Researcher: The target is a histidine kinase from Cytophagales.

Target sequence: MEASIFSSVQPLAVVPQFPTSYQRGTQRIALPYLNRTIFISVDDILCLQGEGNYTFLHTRDRKRYLVSKTLKEFEKTLDGSLFLRIHKSYIVNLAYVQRNIFNRERQVRMADGREVAISRRRMKDITQQLAQYWLKLLN

Starting minibinder: MDPRIRAFLEAYARGSSRRVPFEPFADLFEDVRHDPALRREFRRAVRRLARRDPDFIPVFFDDDDD

Backbone model:
Amino acid sequence: MEASIFSSVQPLAVVPQFPTSYQRGTQRIALPYLNRTIFISVDDILCLQGEGNYTFLHTRDRKRYLVSKTLKEFEKTLDGSLFLRIHKSYIVNLAYVQRNIFNRERQVRMADGREVAISRRRMKDITQQLAQYWLKLLN
Amino acid sequence: MDPRIRAFLEAYARGSSRRVPFEPFADLFEDVRHDPALRREFRRAVRRLARRDPDFIPVFFDDDDD
Repeated sequence: MEASIFSSVQPLAVVPQFPTSYQRGTQRIALPYLNRTIFISVDDILCLQGEGNYTFLHTRDRKRYLVSKTLKEFEKTLDGSLFLRIHKSYIVNLAYVQRNIFNRERQVRMADGREVAISRRRMKDITQQLAQYWLKLLN
Repeated sequence: MDPRIRAFLEAYARGSSRRVPFEPFADLFEDVRHDPALRREFRRAVRRLARRDPDFIPVFFDDDDD
């Protein structure tokens, strides 16, 4: 009986952690693509990686959207309680930041296993905001 | 094609691009920002790659050309 080997593991490897007070599914990003519009729920975005006027949106289903918009433009429209700019090149979704017991200096580990650097100047502020988010998960 | 465009596409399109930061390509993006011909070349190359990789989705807003 081989049917159960793969069906339950792959889609759940990347699981976000939202506070119970967070209302899911309320914000989507509309991206024009070819002759259609793609809608991406912000709840499915792990992180944004950018430089200049190009940004990758990395999503839970492992797609990569290369968008001709700046990180600053996304930062203005995304929910600041969920999305935090931790580096000049990165905005992370706090729901996908792992609460690892070993805190690597100046970086966070995302639920998909990637490690993202934290700006040196903002280290204390960002660490406080991470801690505040994790406290919200306790209710 | 500008060889920096090829290097960028190879780094970001092959699944391992998540582990390569943008910093090595900062000069490419600056030049693409200010040079409409290079920008068109970049966008054409990116769209060509997207036809072969369903997990890579390029989205360009037309007002970038102004």

All structures and outcomes here are computed predictions, with no binding measured.

What does A26->R/P54->Y do to the binder?

Modeller: The modelled interaction gets much weaker. In the starting binder, A26 in helix 2 rests against target E51, and loop residue P54 grazes target K63. The mutant has no reliable placement. Either larger side chain might crowd the interface, but their effects cannot be separated.

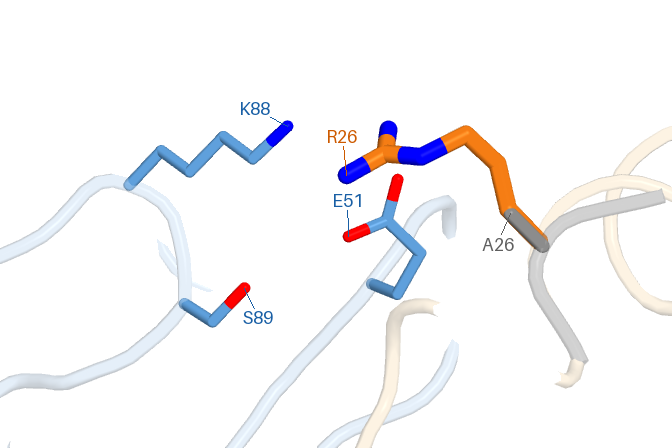
A26->R overlaid on the earlier pose, with the old side chain gray, the new one orange, and target E51, K88 and S89 blue. In every panel, a dashed line is a polar contact in that particular model; the text goes by what most predictions agree on, which may be fewer bonds.

Researcher: What about R18->S/F42->S?

Modeller: This also greatly weakens the modelled interaction, leaving no dependable bound structure. Binder loop residue R18 ordinarily touches and hydrogen-bonds to target R114, while F42 in binder helix 3 covers target Y54 and L66. A small, polar serine is probably a poor cover for that hydrophobic patch, though either substitution could contribute.

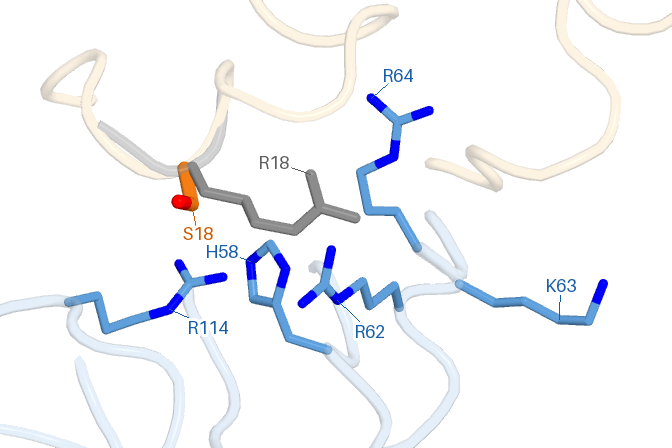
R18->S overlaid on the earlier pose, near target H58, R64 and R114.

Researcher: How does R14->A/R18->P fare?

Modeller: The modelled interaction gets stronger, and this mutant becomes the incumbent, the design that further substitutions build on. Binder position 14, in helix 1, has no stable target contact either way. P18 still touches target R114 but lacks the backbone hydrogen bond. Binder F56 gains target R64, while binder F8 loses target L66. Proline may stiffen the loop helpfully; the contacts alone do not explain the gain.

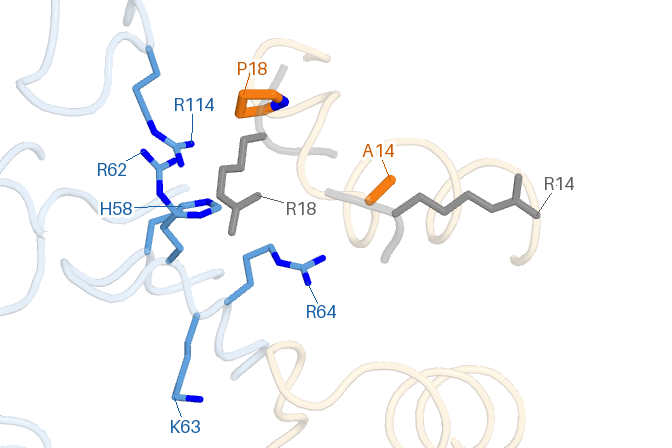
R14->A/R18->P with target H58, R64 and R114.

Researcher: What happens with A13->Y/V59->W?

Modeller: A far weaker modelled interaction results, with no trustworthy pose. In the incumbent, A13 in helix 1 makes a backbone hydrogen bond to target R64. V59, on the binder's strand, pairs with the backbone of target L66 and S68 and nestles against L31, P32 and V67. Valine suits a strand, and tryptophan may be too large here, although the tyrosine adds bulk too.

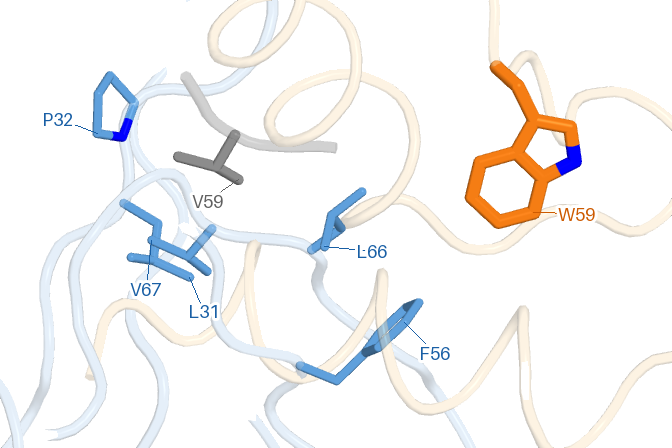
V59->W overlaid on the earlier pose, beside target L31, P32 and V67.

Researcher: And P54->F/F56->M/F60->E/F61->S?

Modeller: The modelled interaction weakens sharply, and the binder's position becomes uncertain. Besides the loop proline, three rings disappear from the strand and the following loop. Binder F56 normally meets target F56, R64 and L66; binder F60 meets target Y54; and binder F61 meets target L31, P32, V67 and K69. Losing so much nonpolar packing at once is a plausible cause.

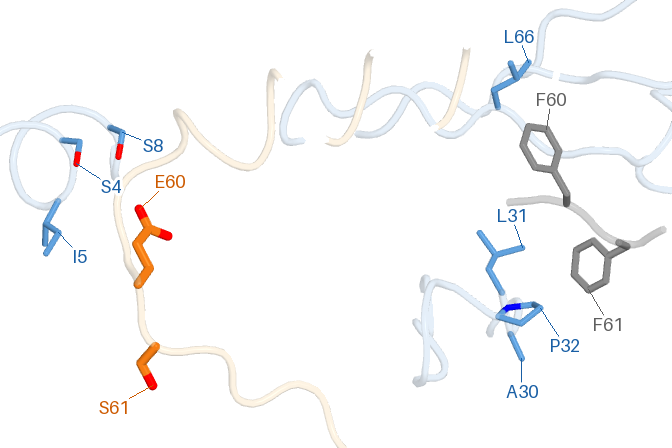
F60->E/F61->S overlaid on the earlier pose, near target L31, P32 and L66.

Researcher: What does F56->L/F60->E give?

Modeller: A weaker modelled interaction. Binder L56 only brushes target F56, R64 and L66, where the ring fits snugly. Binder E60 leaves target Y54 and hydrogen-bonds to target S68 and the P32 backbone. Elsewhere, binder Y12 gains a hydrogen bond to target R64, and V20 loses its bond to target Q49. The new polar contacts apparently do not repay the losses.

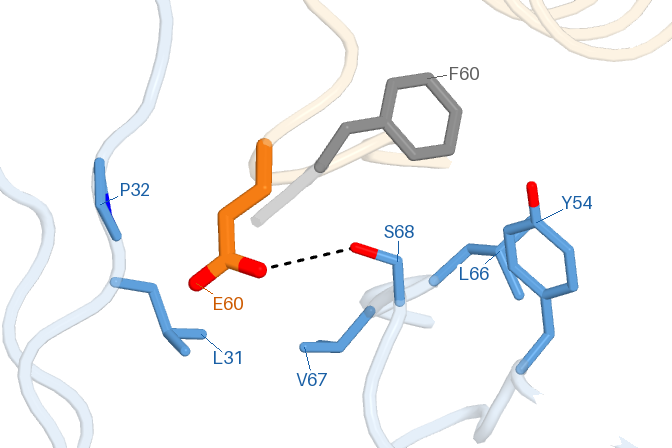
F60->E with target P32, Y54 and S68.

Researcher: How about R43->Y/D53->A?

Modeller: That makes the modelled interaction much weaker, and no credible complex emerges. The incumbent's R43, in helix 3, only skims target Y54, while its loop residue D53 forms a salt bridge with target R64. Alanine cannot keep that charge pairing, and tyrosine may fit poorly, so either could be responsible.

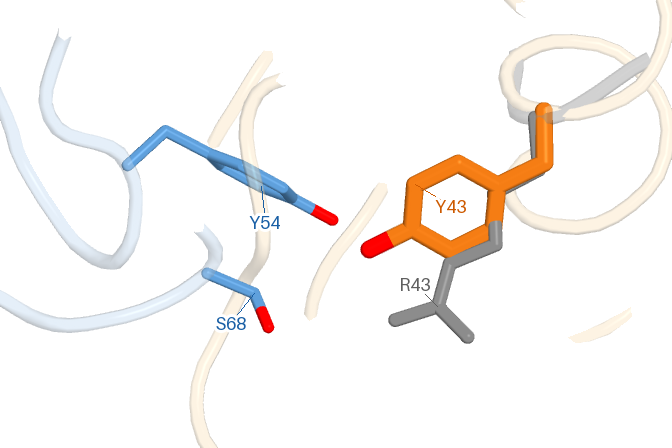
R43->Y overlaid on the earlier pose, beside target Y54 and S68.

Researcher: What follows from F29->S/D53->E?

Modeller: The modelled interaction gets weaker. Binder position 29, in helix 2, trades packing against target Y54 for hydrogen bonds to the target backbone at E51 and N53. Binder E53 keeps the negative charge yet loses the salt bridge to target R64, suggesting that side-chain length matters. Binder F22 also slips off target G50 and F56.

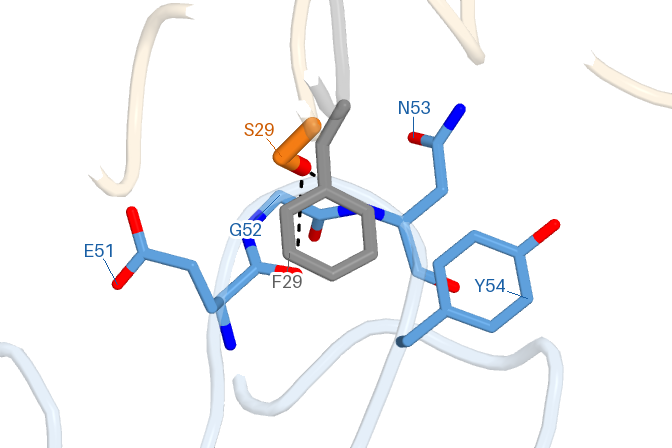
F29->S with target E51, G52, N53 and Y54.

Researcher: And F8->L/F56->D?

Modeller: The predicted interaction is far weaker, with no settled pose. Binder F8, in helix 1, and binder F56 both normally lean on target F56. Aspartate could in principle pair with target R64, but it would also put a charge against hydrophobic target F56 and L66, which is probably costly. The leucine's share is unknown.

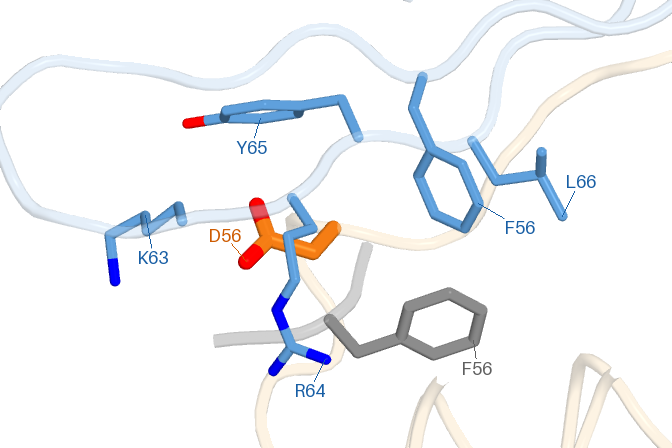
Binder F56->D overlaid on the earlier pose, near target F56, R64 and L66.

Researcher: What does A13->L/P54->L do?

Modeller: It weakens the modelled interaction greatly, and the binder cannot be placed reliably. Binder A13 and P54 sit beside target R64 and K63, respectively. There may be little room for leucines, or the loop leading into the binder's strand may depend on proline's rigidity.

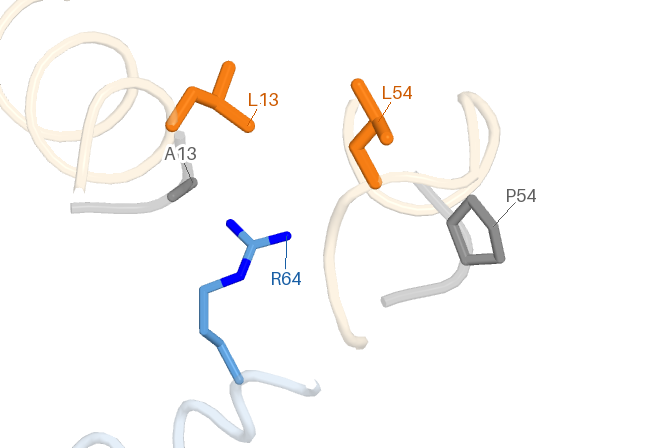
A13->L/P54->L overlaid on the earlier pose, with target R64.

Researcher: How does A13->V/F22->L/F42->H/F61->L compare with the incumbent?

Modeller: Its modelled interaction is weaker. In the binder, V13 loses the backbone hydrogen bond to target R64, H42 keeps target Y54 but loses L66, and L61 gives up target L31. Loop residue L22 retains all the phenylalanine's target partners, Q49, G50, E51 and F56, so it seems the least likely cause.

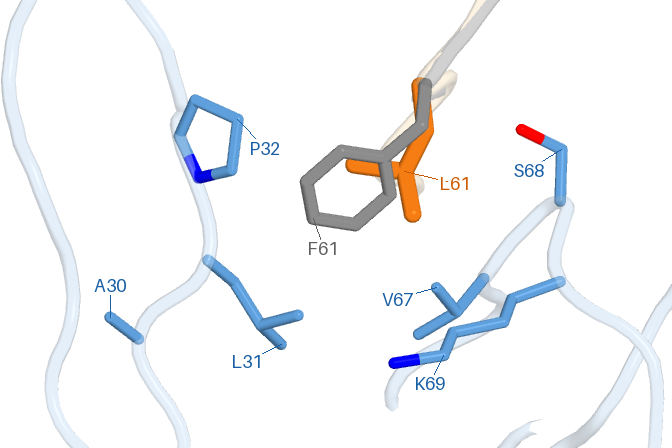
F61->L with target L31, P32, V67 and K69.

Researcher: What about F29->M/R43->H?

Modeller: The modelled interaction strengthens, and both substitutions join the incumbent. The binder's flexible M29 keeps target Y54 and also reaches E51 and G52. Binder H43 packs against and hydrogen-bonds to target Y54, which arginine hardly reaches; a polar ring plausibly suits a tyrosine. Either substitution could supply the gain, and contacts shift elsewhere too. Binder F8 gains target E51 and L66, while P18 loses target R114 and V20 loses its bond to target Q49.

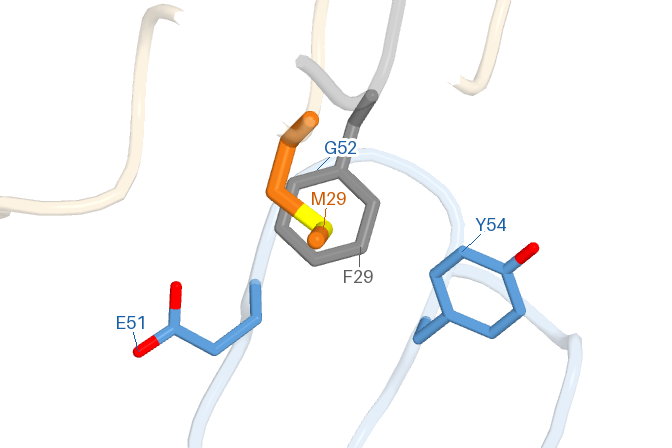
F29->M with target E51, G52 and Y54.

Researcher: What happens with A14->E/F60->Q?

Modeller: The modelled interaction becomes much weaker. Binder position 14 loses only a glancing contact with target R64. Binder F60, now lying against target Y54 and L66, gives way to a polar glutamine that touches target P32 instead. Binder F61 takes up the vacated patch, but F8 loses target L66 and V32 loses target Y54. Disturbed hydrophobic packing is a likely cause, though the added charge may contribute.

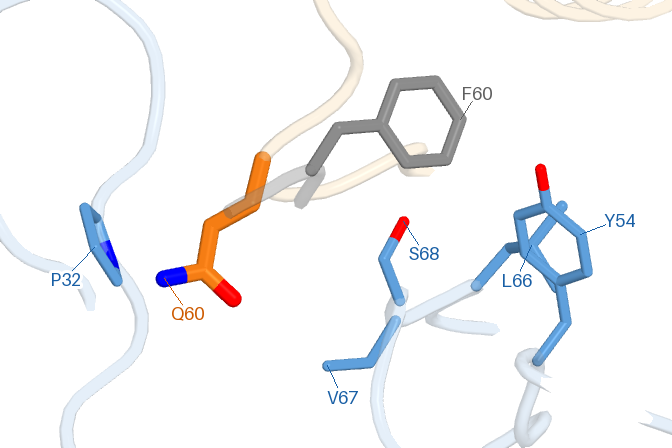
F60->Q with target P32, Y54 and L66.

Researcher: And Y12->M/R19->F/F22->L/V32->L?

Modeller: This gives a stronger modelled interaction and becomes the incumbent. M12, in binder helix 1, gives up tyrosine's hydrogen bonds to target Q49 and E51 but stays against target F56. In the binder loop, F19 exchanges a hydrogen bond to target Y90 for broad packing across target Q49, H58, Y90 and R114. Binder L22 meets target Q49, E51 and F56, where F22 no longer makes steady contact, and V20 regains its bond to target Q49. L32, in binder helix 2, keeps target Y54. Better packing may outweigh the lost bonds, but no single substitution can be credited.

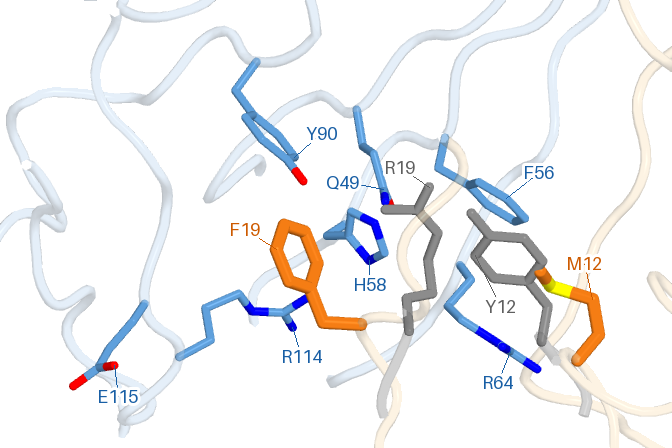
Y12->M/R19->F with the old binder overlaid on the new pose, near target Q49, F56, H58, Y90 and R114.

Researcher: What does F19->A/L22->Y/R33->N/V59->K give?

Modeller: A much weaker modelled interaction, without a convincing pose. Alanine removes the binder's ring at 19, and tyrosine enlarges position 22. Asparagine shortens R33 in binder helix 2, which touches target G52 and hydrogen-bonds to N53. Lysine would bring a charge to nonpolar target L31, P32 and V67. Any of these could hurt.

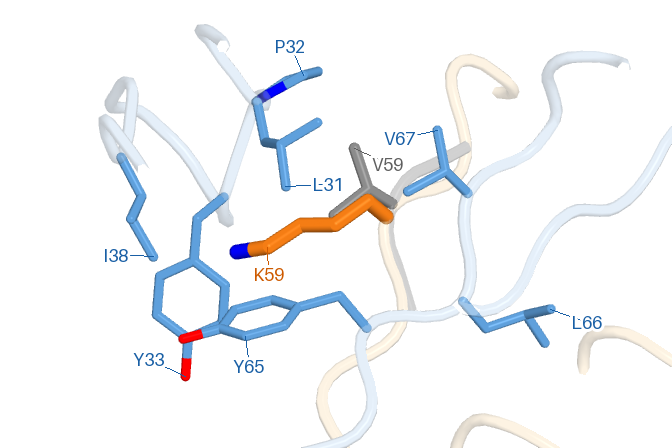
V59->K with target L31, P32 and V67.

Researcher: How does F42->L/F61->L fare?

Modeller: The modelled interaction weakens. Yet binder L42 still meets target Y54, and L61 keeps target P32, V67 and K69 along with the backbone hydrogen bond to S68. Only binder R33's packing against target N53 disappears, so the contacts explain little. Leucine may fill the space less fully at one or both sites.

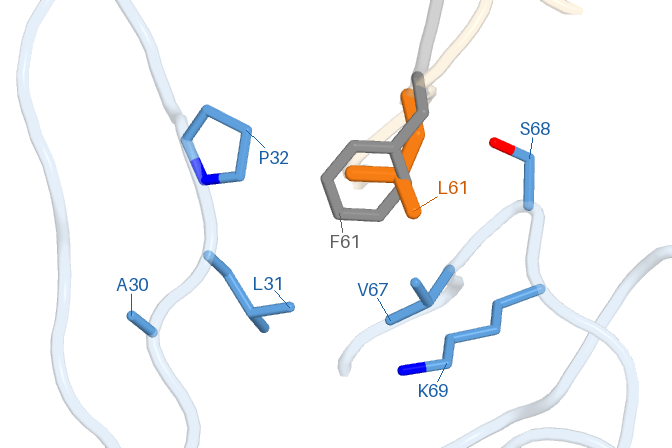
F61->L with target P32, V67, S68 and K69.

Researcher: What about F19->D/F61->P?

Modeller: The modelled interaction is essentially unchanged, and the incumbent stays. Binder D19 touches only target R114, and P61 only target P32, without the bond to S68. These losses make the outcome hard to explain. Attraction between aspartate and target R114 might compensate, but neither ring appears indispensable.

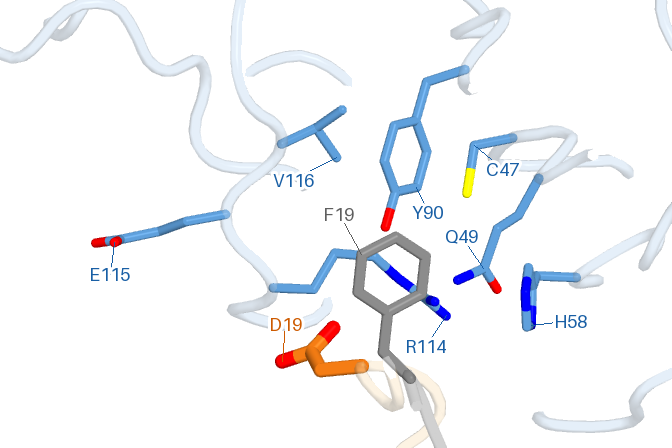
F19->D with target Q49, H58, Y90 and R114.

Researcher: Which design comes out best overall?

Modeller: The one carrying Y12->M/R14->A/R18->P/R19->F/F22->L/F29->M/V32->L/R43->H. Its modelled interaction is far stronger than the starting binder's, and its interface is predicted with confidence.

Final sequence: MDPRIRAFLEAMAAGSSPFVPLEPFADLMEDLRHDPALRREFHRAVRRLARRDPDFIPVFFDDDDD

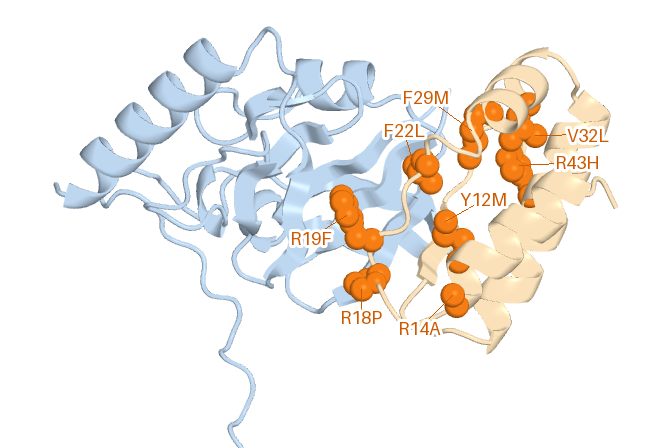
The final complex, with the target pale blue, the binder pale orange and the substituted side chains as orange spheres.

Researcher: What does this target want from a binder?

Modeller: The predictions favor backbone pairing of binder D55, I57 and V59 with target R64, L66 and S68, and a compact hydrophobic side chain at binder 59. Alongside, binder aspartates 53 and 55 form salt bridges with target R64 and K63.

They also favor nonpolar cover for target F56 and L66, supplied by binder F8, M12, L22, F56 and F60. Target Y54 is surrounded by binder M29, L32, F42 and F60, with H43 adding a hydrogen bond. Binder positions 19 and 61 appear more tolerant.

Because every mutant combines substitutions, the cautions are inferences. The predictions disfavor replacing the binder's phenylalanines at 42, 56 and 60 with smaller or polar residues, adding bulk at 13 or 54, altering D53, and putting a large or charged side chain at 59.